# Substitutions in a nanobody against a hexacoral glutaredoxin-2

The target is mitochondrial glutaredoxin-2 from Hexacorallia: MAAARAALSFVEKAIKSHNVVVFSKTTCPFCIMAKQTLSEAGIQKMQVYEIETREDGADIQEALKSLTGRSTVPNVFIKGTSIGGGSETAELYQSGRLTEMLQEQGIIK

The starting binder is a nanobody (VHH): EVQLLESGGGEVQPGGSLRLSCAASGFTVGTVLMSWYRQAPGKQREWVSTIAWDGSTEYAESVKGRFTISRDNAKNTLYLQMSSLRAEDTAVYYCAKWALDRLGRPIGSPFKYWGQGTLVTVKP

The two are predicted to dock like this:
């Protein structure tokens, strides 16, 4: 109860406080793909949480499931809105929509 | 040169099963990310599933529990086992090779390579 509320608060604060947030695990191939895709799209600052290195990692996954319907990593947030995982991020980039979104939000030039 | 050839599509009754294949050349399927996509008539292309070099997989929610992505490195072939098929699964299915290495770095252009597709029709 208390741990679950703390994790939800942490996630909500994180996604509101940073333009780009990635919930990740360090060795996950889809997490690597998401981070590289965001970098290639021109993002210079992204807040990455490597949840397998955290004691509250499982509670964070449950909070993400509550907020987005997904407990899996990566989970990518832009201006507080989840855009999905690694495959969704790369699809948005390939279509040009990620670049447009980032420009509209003032995150890249 | 990278080439991808999908096969195994056809007509099937609701609840039926099909196995799609994607024969690859010009690269080794086990060294990159490989995906299935689909496009129904009049709709945008939709991501279905991805398998990574370490064997880990992701699935779209609409197919989770019904579809299984796999590969055979010796045959250099990607598979999609489809079961419990529904009318909304009717689409042209495409396999795709990602141009990223194990470190997530680009290994060519374009970002993804596509096959010609194979049609799956689930009868009403």
């Amino acid at each position: 109860m208390a741990a679950a509320r703390a994790a939800l608060s942490f996630v909500e604060k994180a996604i509101k406080s940073h333009n780009v947030v990635v919930f990740s695990k360090t060795t996950c191939p889809f997490c690597i793909m998401a981070k590289q895709t965001l970098s290639e799209a021109g993002i210079q600052k992204m807040q990455v949480y490597e949840i397998e290195t955290r004691e509250d990692g499982a509670d964070i996954q449950e909070a993400l499931k509550s907020l987005t319907g997904r407990s899996t990593v990566p989970n990518v947030f832009i201006k507080g809105t989840s855009i999905g995982g690694g495959s969704e991020t790369a699809e948005l980039y390939q279509s040009g929509r990620l670049t447009e979104m980032l420009q509209e939000q003032g995150i890249i030039k | 040169e990278v080439q991808l050839l999908e096969s195994g599509g056809g007509e099937v009754q609701p609840g039926g099963s099909l196995r799609l294949s994607c024969a690859a050349s010009g690269f080794t399927v086990g060294t990159v990310l490989m995906s299935w996509y689909r496009q129904a008539p009049g709709k945008q292309r939709e991501w279905v599933s991805t398998i990574a070099w370490d064997g880990s997989t992701e699935y779209a929610e609409s197919v989770k529990g019904r579809f299984t992505i796999s590969r055979d490195n010796a045959k250099n072939t990607l598979y999609l086992q489809m079961s419990s098929l529904r009318a909304e699964d009717t689409a042209v299915y495409y396999c795709a090779k990602w141009a990223l290495d194990r470190l997530g770095r680009p290994i060519g252009s374009p970002f993804k390579y596509w096959g010609q597709g194979t049609l799956v029709t689930v009868k009403p």

The site is mostly helical, with a hydrophobic patch at target Pro29, Phe30 and Met33 and a more polar stretch from Gly85 to Gln94. At the start, the binder covers the patch with residues from all three complementarity-determining regions (CDRs). Its framework Trp47 lies against target Ser87 and Glu88, while its Tyr37 and Lys112 hydrogen-bond to target Glu91 and Gln94, respectively.

All structures here, and the binding outcomes drawn from them, are computed rather than measured. Numbering is sequential along each chain and follows no antibody scheme.

## T50V

With T50V in CDR2, the nanobody is predicted to bind worse than the starting design. Thr50 rests against target Phe30 and hydrogen-bonds to target Ser87. Valine has a similar shape but no hydroxyl, so losing that bond is a plausible cause, although the variant cannot be placed reliably on the target.

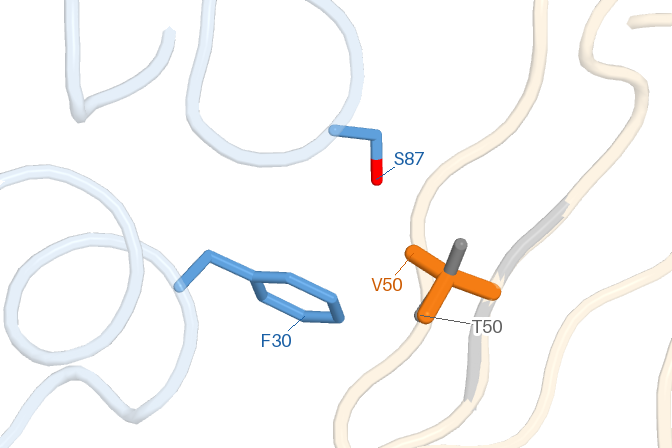
T50V overlaid on the earlier pose, with the old side chain gray, the new one orange, and target Phe30 and Ser87 blue. Dashes in these pictures mark polar contacts in a single prediction; some don't hold up in repeat predictions, and the text doesn't count them.

## D54Y

The CDR2 substitution D54Y gives a far poorer predicted binder than the start. Asp54 touches target Pro29, whereas the tyrosine design has no dependable binding geometry. A large ring may be a poor substitute for a short, charged side chain in this loop.

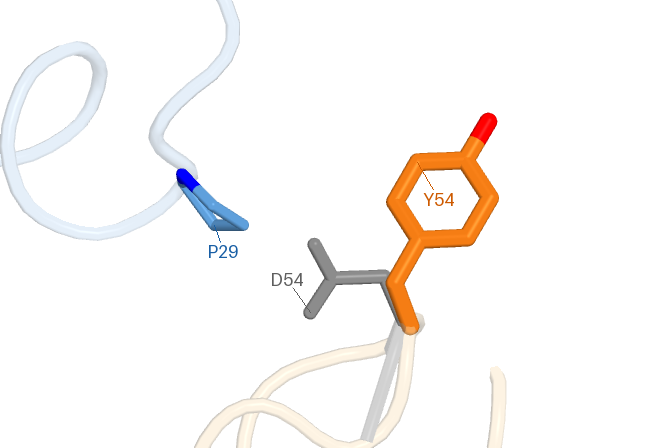
D54Y overlaid on the earlier pose, beside target Pro29.

## F111Y

F111Y in CDR3 is predicted to be harmless, with no advantage over the start. Phe111 only grazes the target, while tyrosine lies against target Gln36 and Glu40 and hydrogen-bonds to the Gln36 backbone. Binder Trp53 and Leu100 also gain contacts. These additions bring no net benefit, and the substitution is not kept.

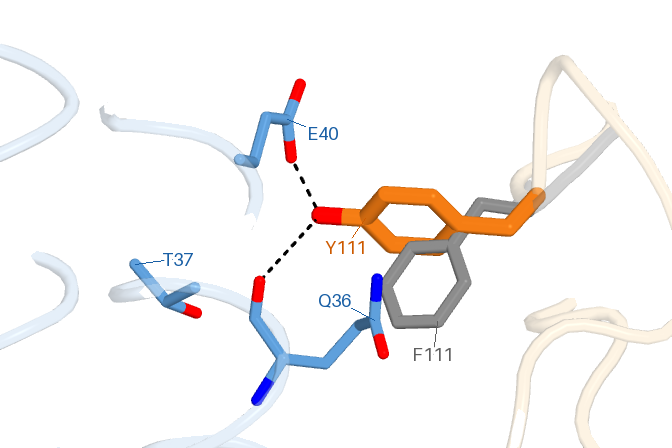
F111Y with target Gln36, Thr37 and Glu40, the old binder overlaid on the new pose.

## E58Y

The modelled interaction gets weaker when E58Y is made in CDR2 of the starting design. Glu58 sits against target Phe30. An aromatic replacement might seem a natural partner for that ring, but the variant's placement is too uncertain to show any such pairing.

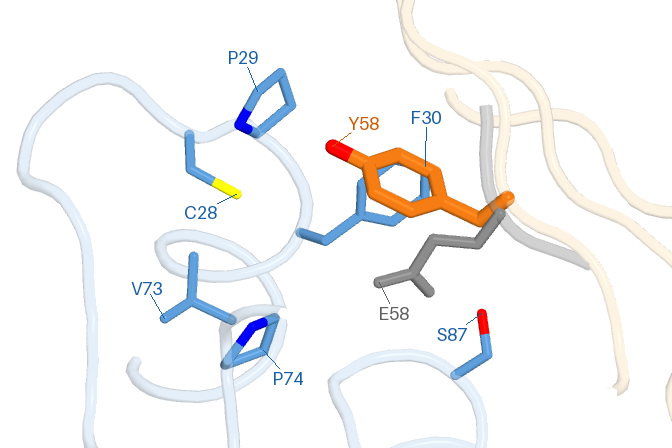
E58Y overlaid on the earlier pose, near target Pro29, Phe30, Pro74 and Ser87.

## L33F

The design with L33F in CDR1 is predicted to bind far better than the start. Leu33 reaches only target Met33, whereas phenylalanine spans target Pro29, Phe30 and Met33. The broad ring probably fills this hydrophobic patch more completely. Binder Glu58 also gains a hydrogen bond to the backbone of target Gly86. This becomes the best design so far.

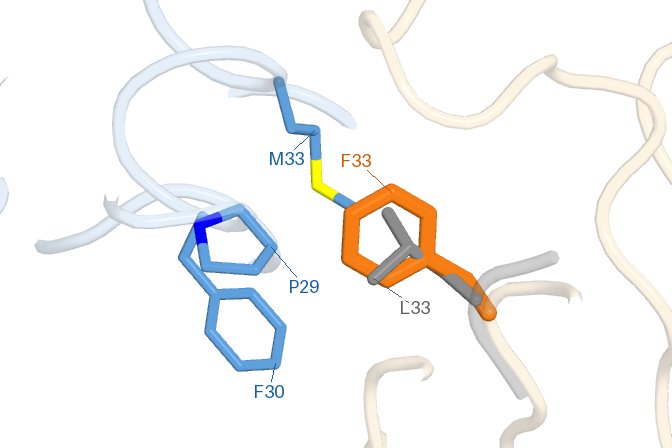
L33F with target Pro29, Phe30 and Met33.

## F33I

Against the L33F design, F33I is computed to be highly unfavorable. Isoleucine holds on to target Met33 but loses Pro29 and Phe30. The binder shifts, separating its Tyr37 from target Glu91 and breaking the bond from its Glu58 to target Gly86. Hydrophobic character alone appears insufficient at position 33.

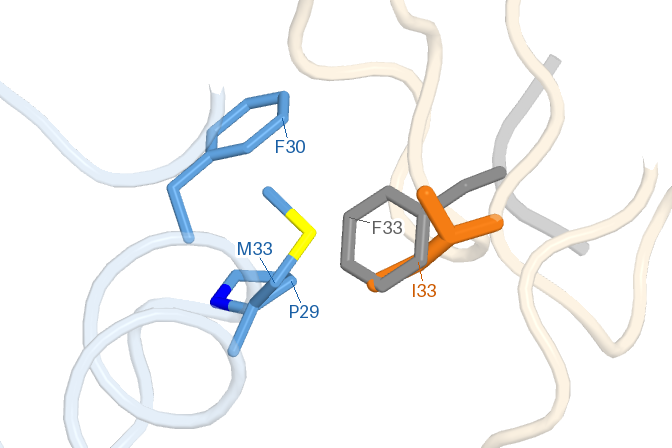
F33I with target Pro29, Phe30 and Met33.

## K112V

K112V in CDR3 makes the L33F design a much poorer predicted binder. Lys112 forms a salt bridge with target Glu91 and a hydrogen bond with target Gln94. Valine can form neither and simply leans on Gln94. The binder moves, and new contacts from its Trp53 and Phe111 evidently fail to offset the loss of framework contacts with target Glu88 and Glu91.

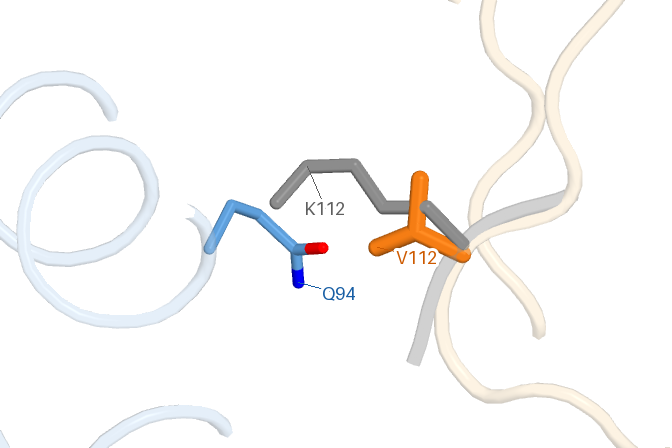
K112V with target Gln94, the old binder overlaid on the new pose.

## E58L

E58L is predicted to be very harmful to the L33F design. There, binder Glu58 touches target Phe30 and hydrogen-bonds to target Ser87 and the backbone of Gly86 and Ser87. The leucine design yields no trustworthy pose. Since both leucine and tyrosine fare worse, the carboxylate is probably what this position needs.

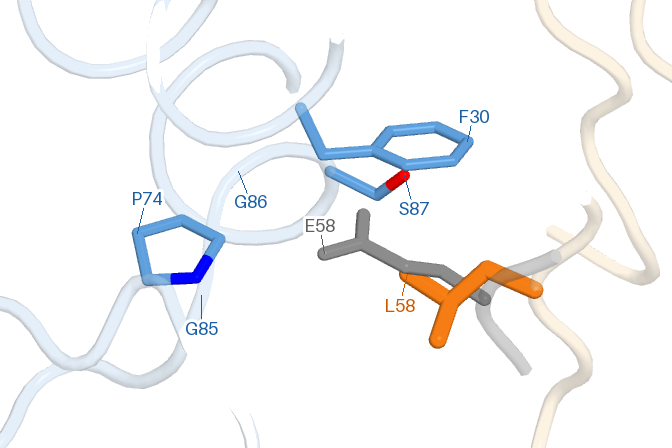
E58L with target Phe30, Pro74, Gly85, Gly86 and Ser87.

## G104H

Adding G104H in CDR3 to the L33F design leaves predicted binding about the same. Gly104 skims target Ile32 and Gln36, and histidine finds no lasting partner. Contacts elsewhere seem to balance out: binder Ile107 gains target Gln36 and Thr37, for example, while binder Thr50 loses its bond to target Ser87. Glycine is retained.

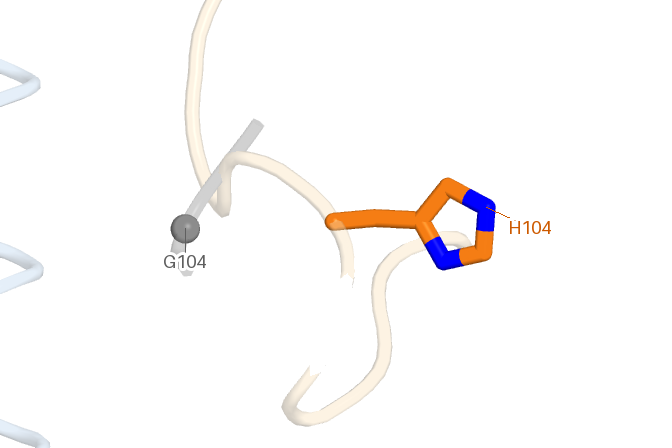
G104H, the old binder overlaid on the new pose, with no target residue close enough to draw.

## K112T

With K112T, the L33F design is predicted to bind worse. The lysine's links to target Glu91 and Gln94 disappear, and threonine makes no consistent contact. Binder Pro110 picks up target Gln94, but binder Trp47, Thr50 and Glu58 each lose an interaction. Like valine, threonine lacks the length and positive charge that appear to matter here.

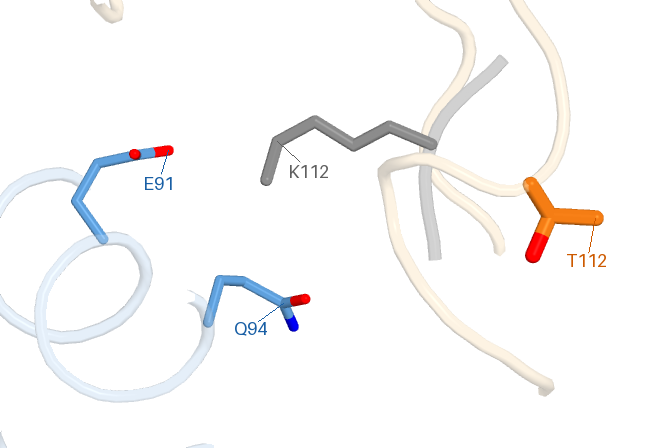
K112T with target Glu91 and Gln94.

## S56Y

S56Y in CDR2 is computed to be unfavorable relative to the L33F design. Serine and tyrosine both lie against target Phe30, so the larger side chain gains no new partner. The contacts do not explain the decline.

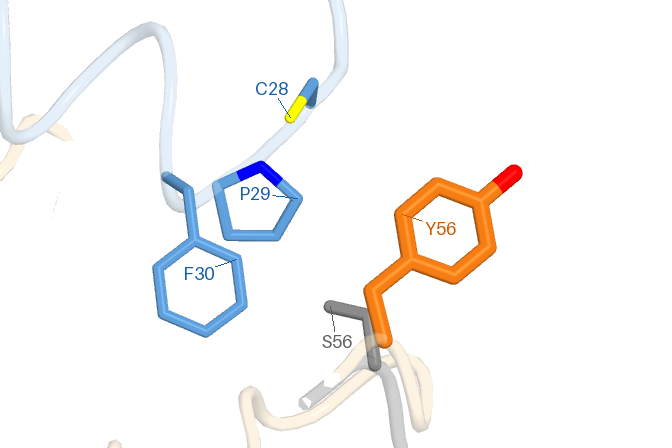
S56Y with target Cys28, Pro29 and Phe30.

## I51N

The modelled interaction gets stronger when I51N in CDR2 is added to L33F. Both isoleucine and asparagine make only glancing contact with target Phe30. An indirect effect on the loop, which carries binder Thr50 and Ala52 on either side, is possible, but the contacts reveal no cause. The design with L33F and I51N becomes the best design so far.

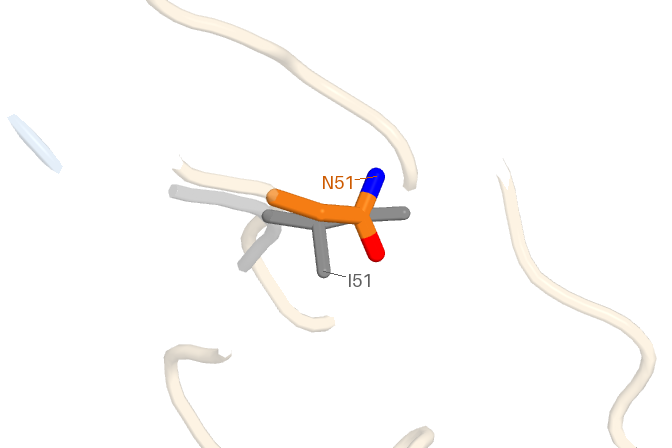
I51N, with no target residue close enough to draw.

## D54V

D54V is predicted to be very harmful to the design with L33F and I51N. Asp54 rests on target Pro29, and with valine the binder's position becomes uncertain. Together with D54Y, this suggests that aspartate's polarity or its influence on loop shape matters, even beside a nonpolar target residue.

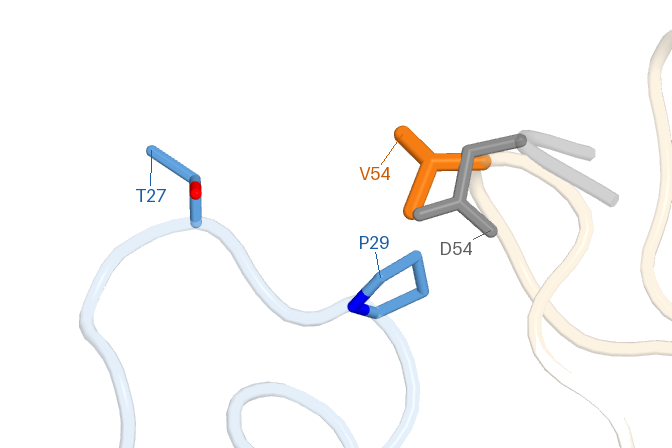
D54V overlaid on the earlier pose, near target Thr27 and Pro29.

## F33V

F33V gives a far poorer predicted binder than the best design so far. Where phenylalanine covers target Pro29, Phe30 and Met33, valine scarcely reaches Met33 and is probably too small for the patch. The binder settles differently, with its Tyr37 parted from target Glu91 and its Glu58 near the like charge of target Glu88.

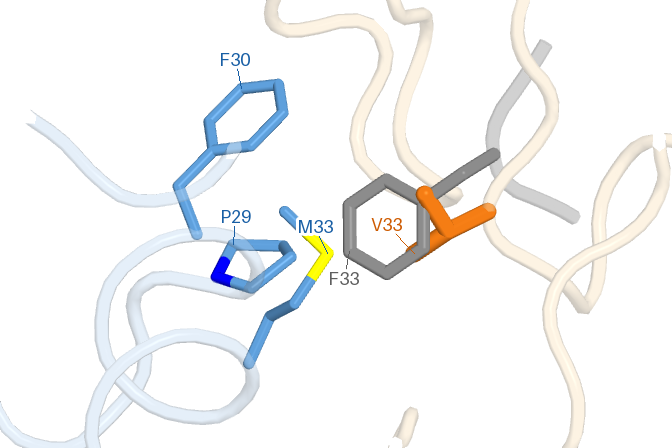
F33V with target Pro29, Phe30 and Met33.

## F33L

F33L, which restores the starting residue while keeping Asn51, makes the modelled interaction much weaker. Leucine touches target Phe30 and Met33 but misses Pro29. The pose changes, and the binder loses contacts with target Gly85, Gly86 and Glu88. None of the three branched aliphatic residues reproduces the ring's coverage, and Phe33 stays.

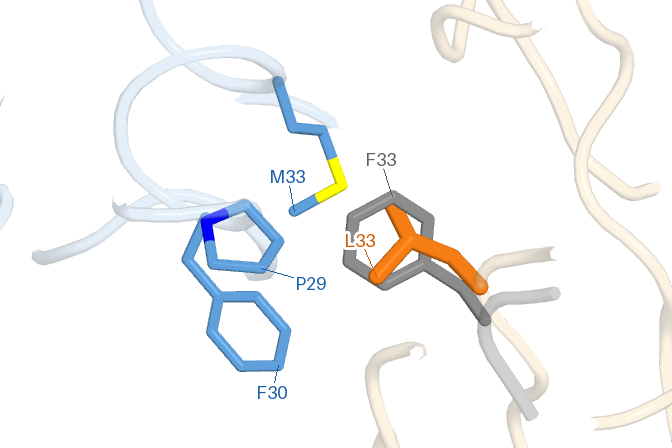
F33L with target Pro29, Phe30 and Met33.

## R105Q

The design with R105Q in CDR3 is predicted to bind worse than the best design so far. Arg105 lies against target Gln36, which the shorter glutamine hardly meets. Arginine's reach may account for the difference, although the substitution also removes a positive charge.

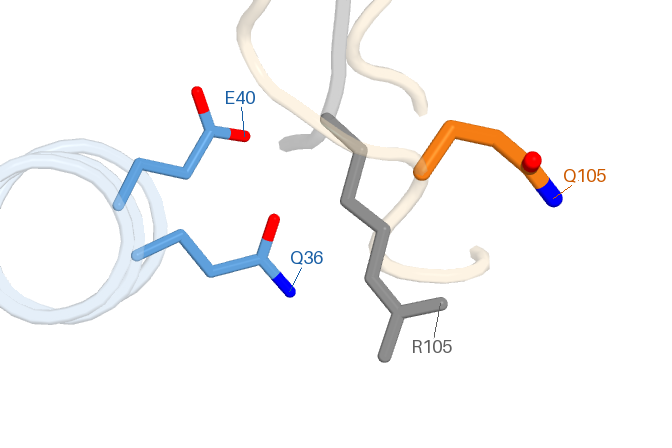
R105Q with target Gln36 and Glu40.

## T50M

T50M is computed to be strongly unfavorable in the best design so far. Methionine keeps the contact with target Phe30 and adds Met33, but gives up the hydrogen bond to Ser87. Binder Trp47 and Glu58 also lose contacts along the polar stretch. Taken with T50V, this points to a need for a small side chain with a hydroxyl.

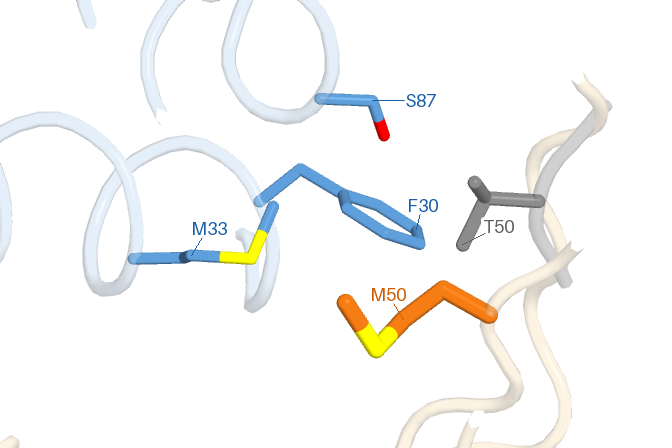
T50M with target Phe30, Met33 and Ser87.

## P110K

P110K in CDR3 is predicted to be helpful when added to L33F and I51N. Neither proline nor lysine stays in contact with the target, so no direct interaction explains the gain. Altered loop flexibility or charge could contribute. The substitution is carried forward into the best design so far.

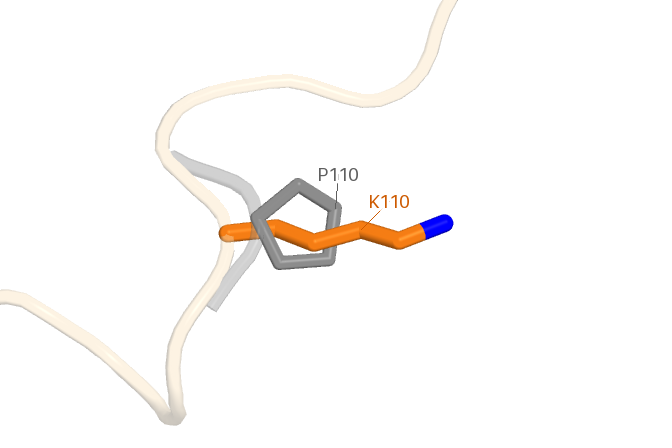
P110K, with no target residue close enough to draw.

## A52S

A52S in CDR2 is computed to be about neutral against the best design so far. Alanine and serine both sit against target Pro29 and Phe30, suggesting room for a hydroxyl but no benefit from it. Alanine is retained.

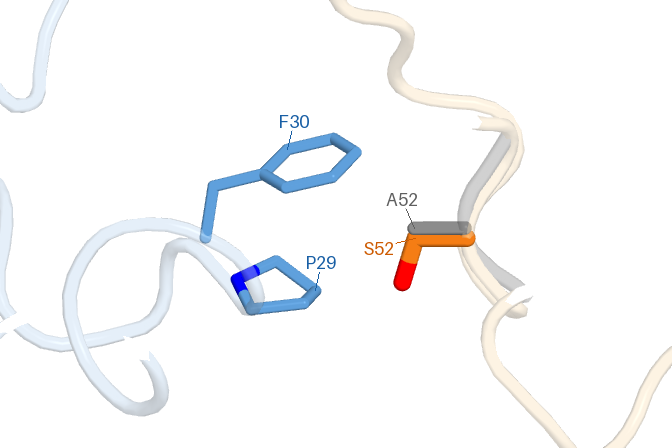
A52S with target Pro29 and Phe30.

## The final design and the target's preferences

The best design overall carries L33F, I51N and P110K. It is predicted to bind far better than the start, and its interface is modelled with confidence.

Its sequence is: EVQLLESGGGEVQPGGSLRLSCAASGFTVGTVFMSWYRQAPGKQREWVSTNAWDGSTEYAESVKGRFTISRDNAKNTLYLQMSSLRAEDTAVYYCAKWALDRLGRPIGSKFKYWGQGTLVTVKP

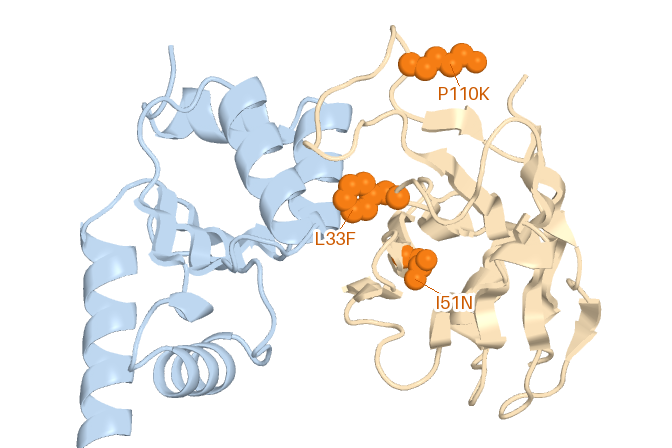
The final complex, with the target pale blue, the binder pale orange, and the side chains changed by L33F, I51N and P110K as orange spheres.

The predictions favor a binder that covers target Pro29, Phe30 and Met33 with an aromatic ring at position 33, where phenylalanine far outperforms leucine, isoleucine and valine. Around this patch they favor alanine or serine at binder position 52, aspartate at 54, and serine over tyrosine at 56. Binder Trp53, Trp98 and Leu100 also touch the patch, and framework Tyr37 and Trp47 meet the polar stretch, but these positions are untested.

Along the polar stretch, the predictions favor matched polar partners: the hydroxyl of binder Thr50 for target Ser87, the carboxylate of binder Glu58 for target Gly86 and Ser87, and the long, positive binder Lys112 for target Glu91 and Gln94. Binder Arg105 is preferred to glutamine beside target Gln36. Binder Asn51 and Lys110 improve predicted binding with little or no direct contact, for reasons that remain unclear.

The changes to avoid, on these predictions, are replacing the ring at binder position 33 with a smaller aliphatic group, putting hydrophobic or aromatic residues at 50, 54 or 58, and using a short, neutral residue at 112. Extra contacts alone are a poor guide, since F111Y adds them without benefit and T50M gains one while faring far worse.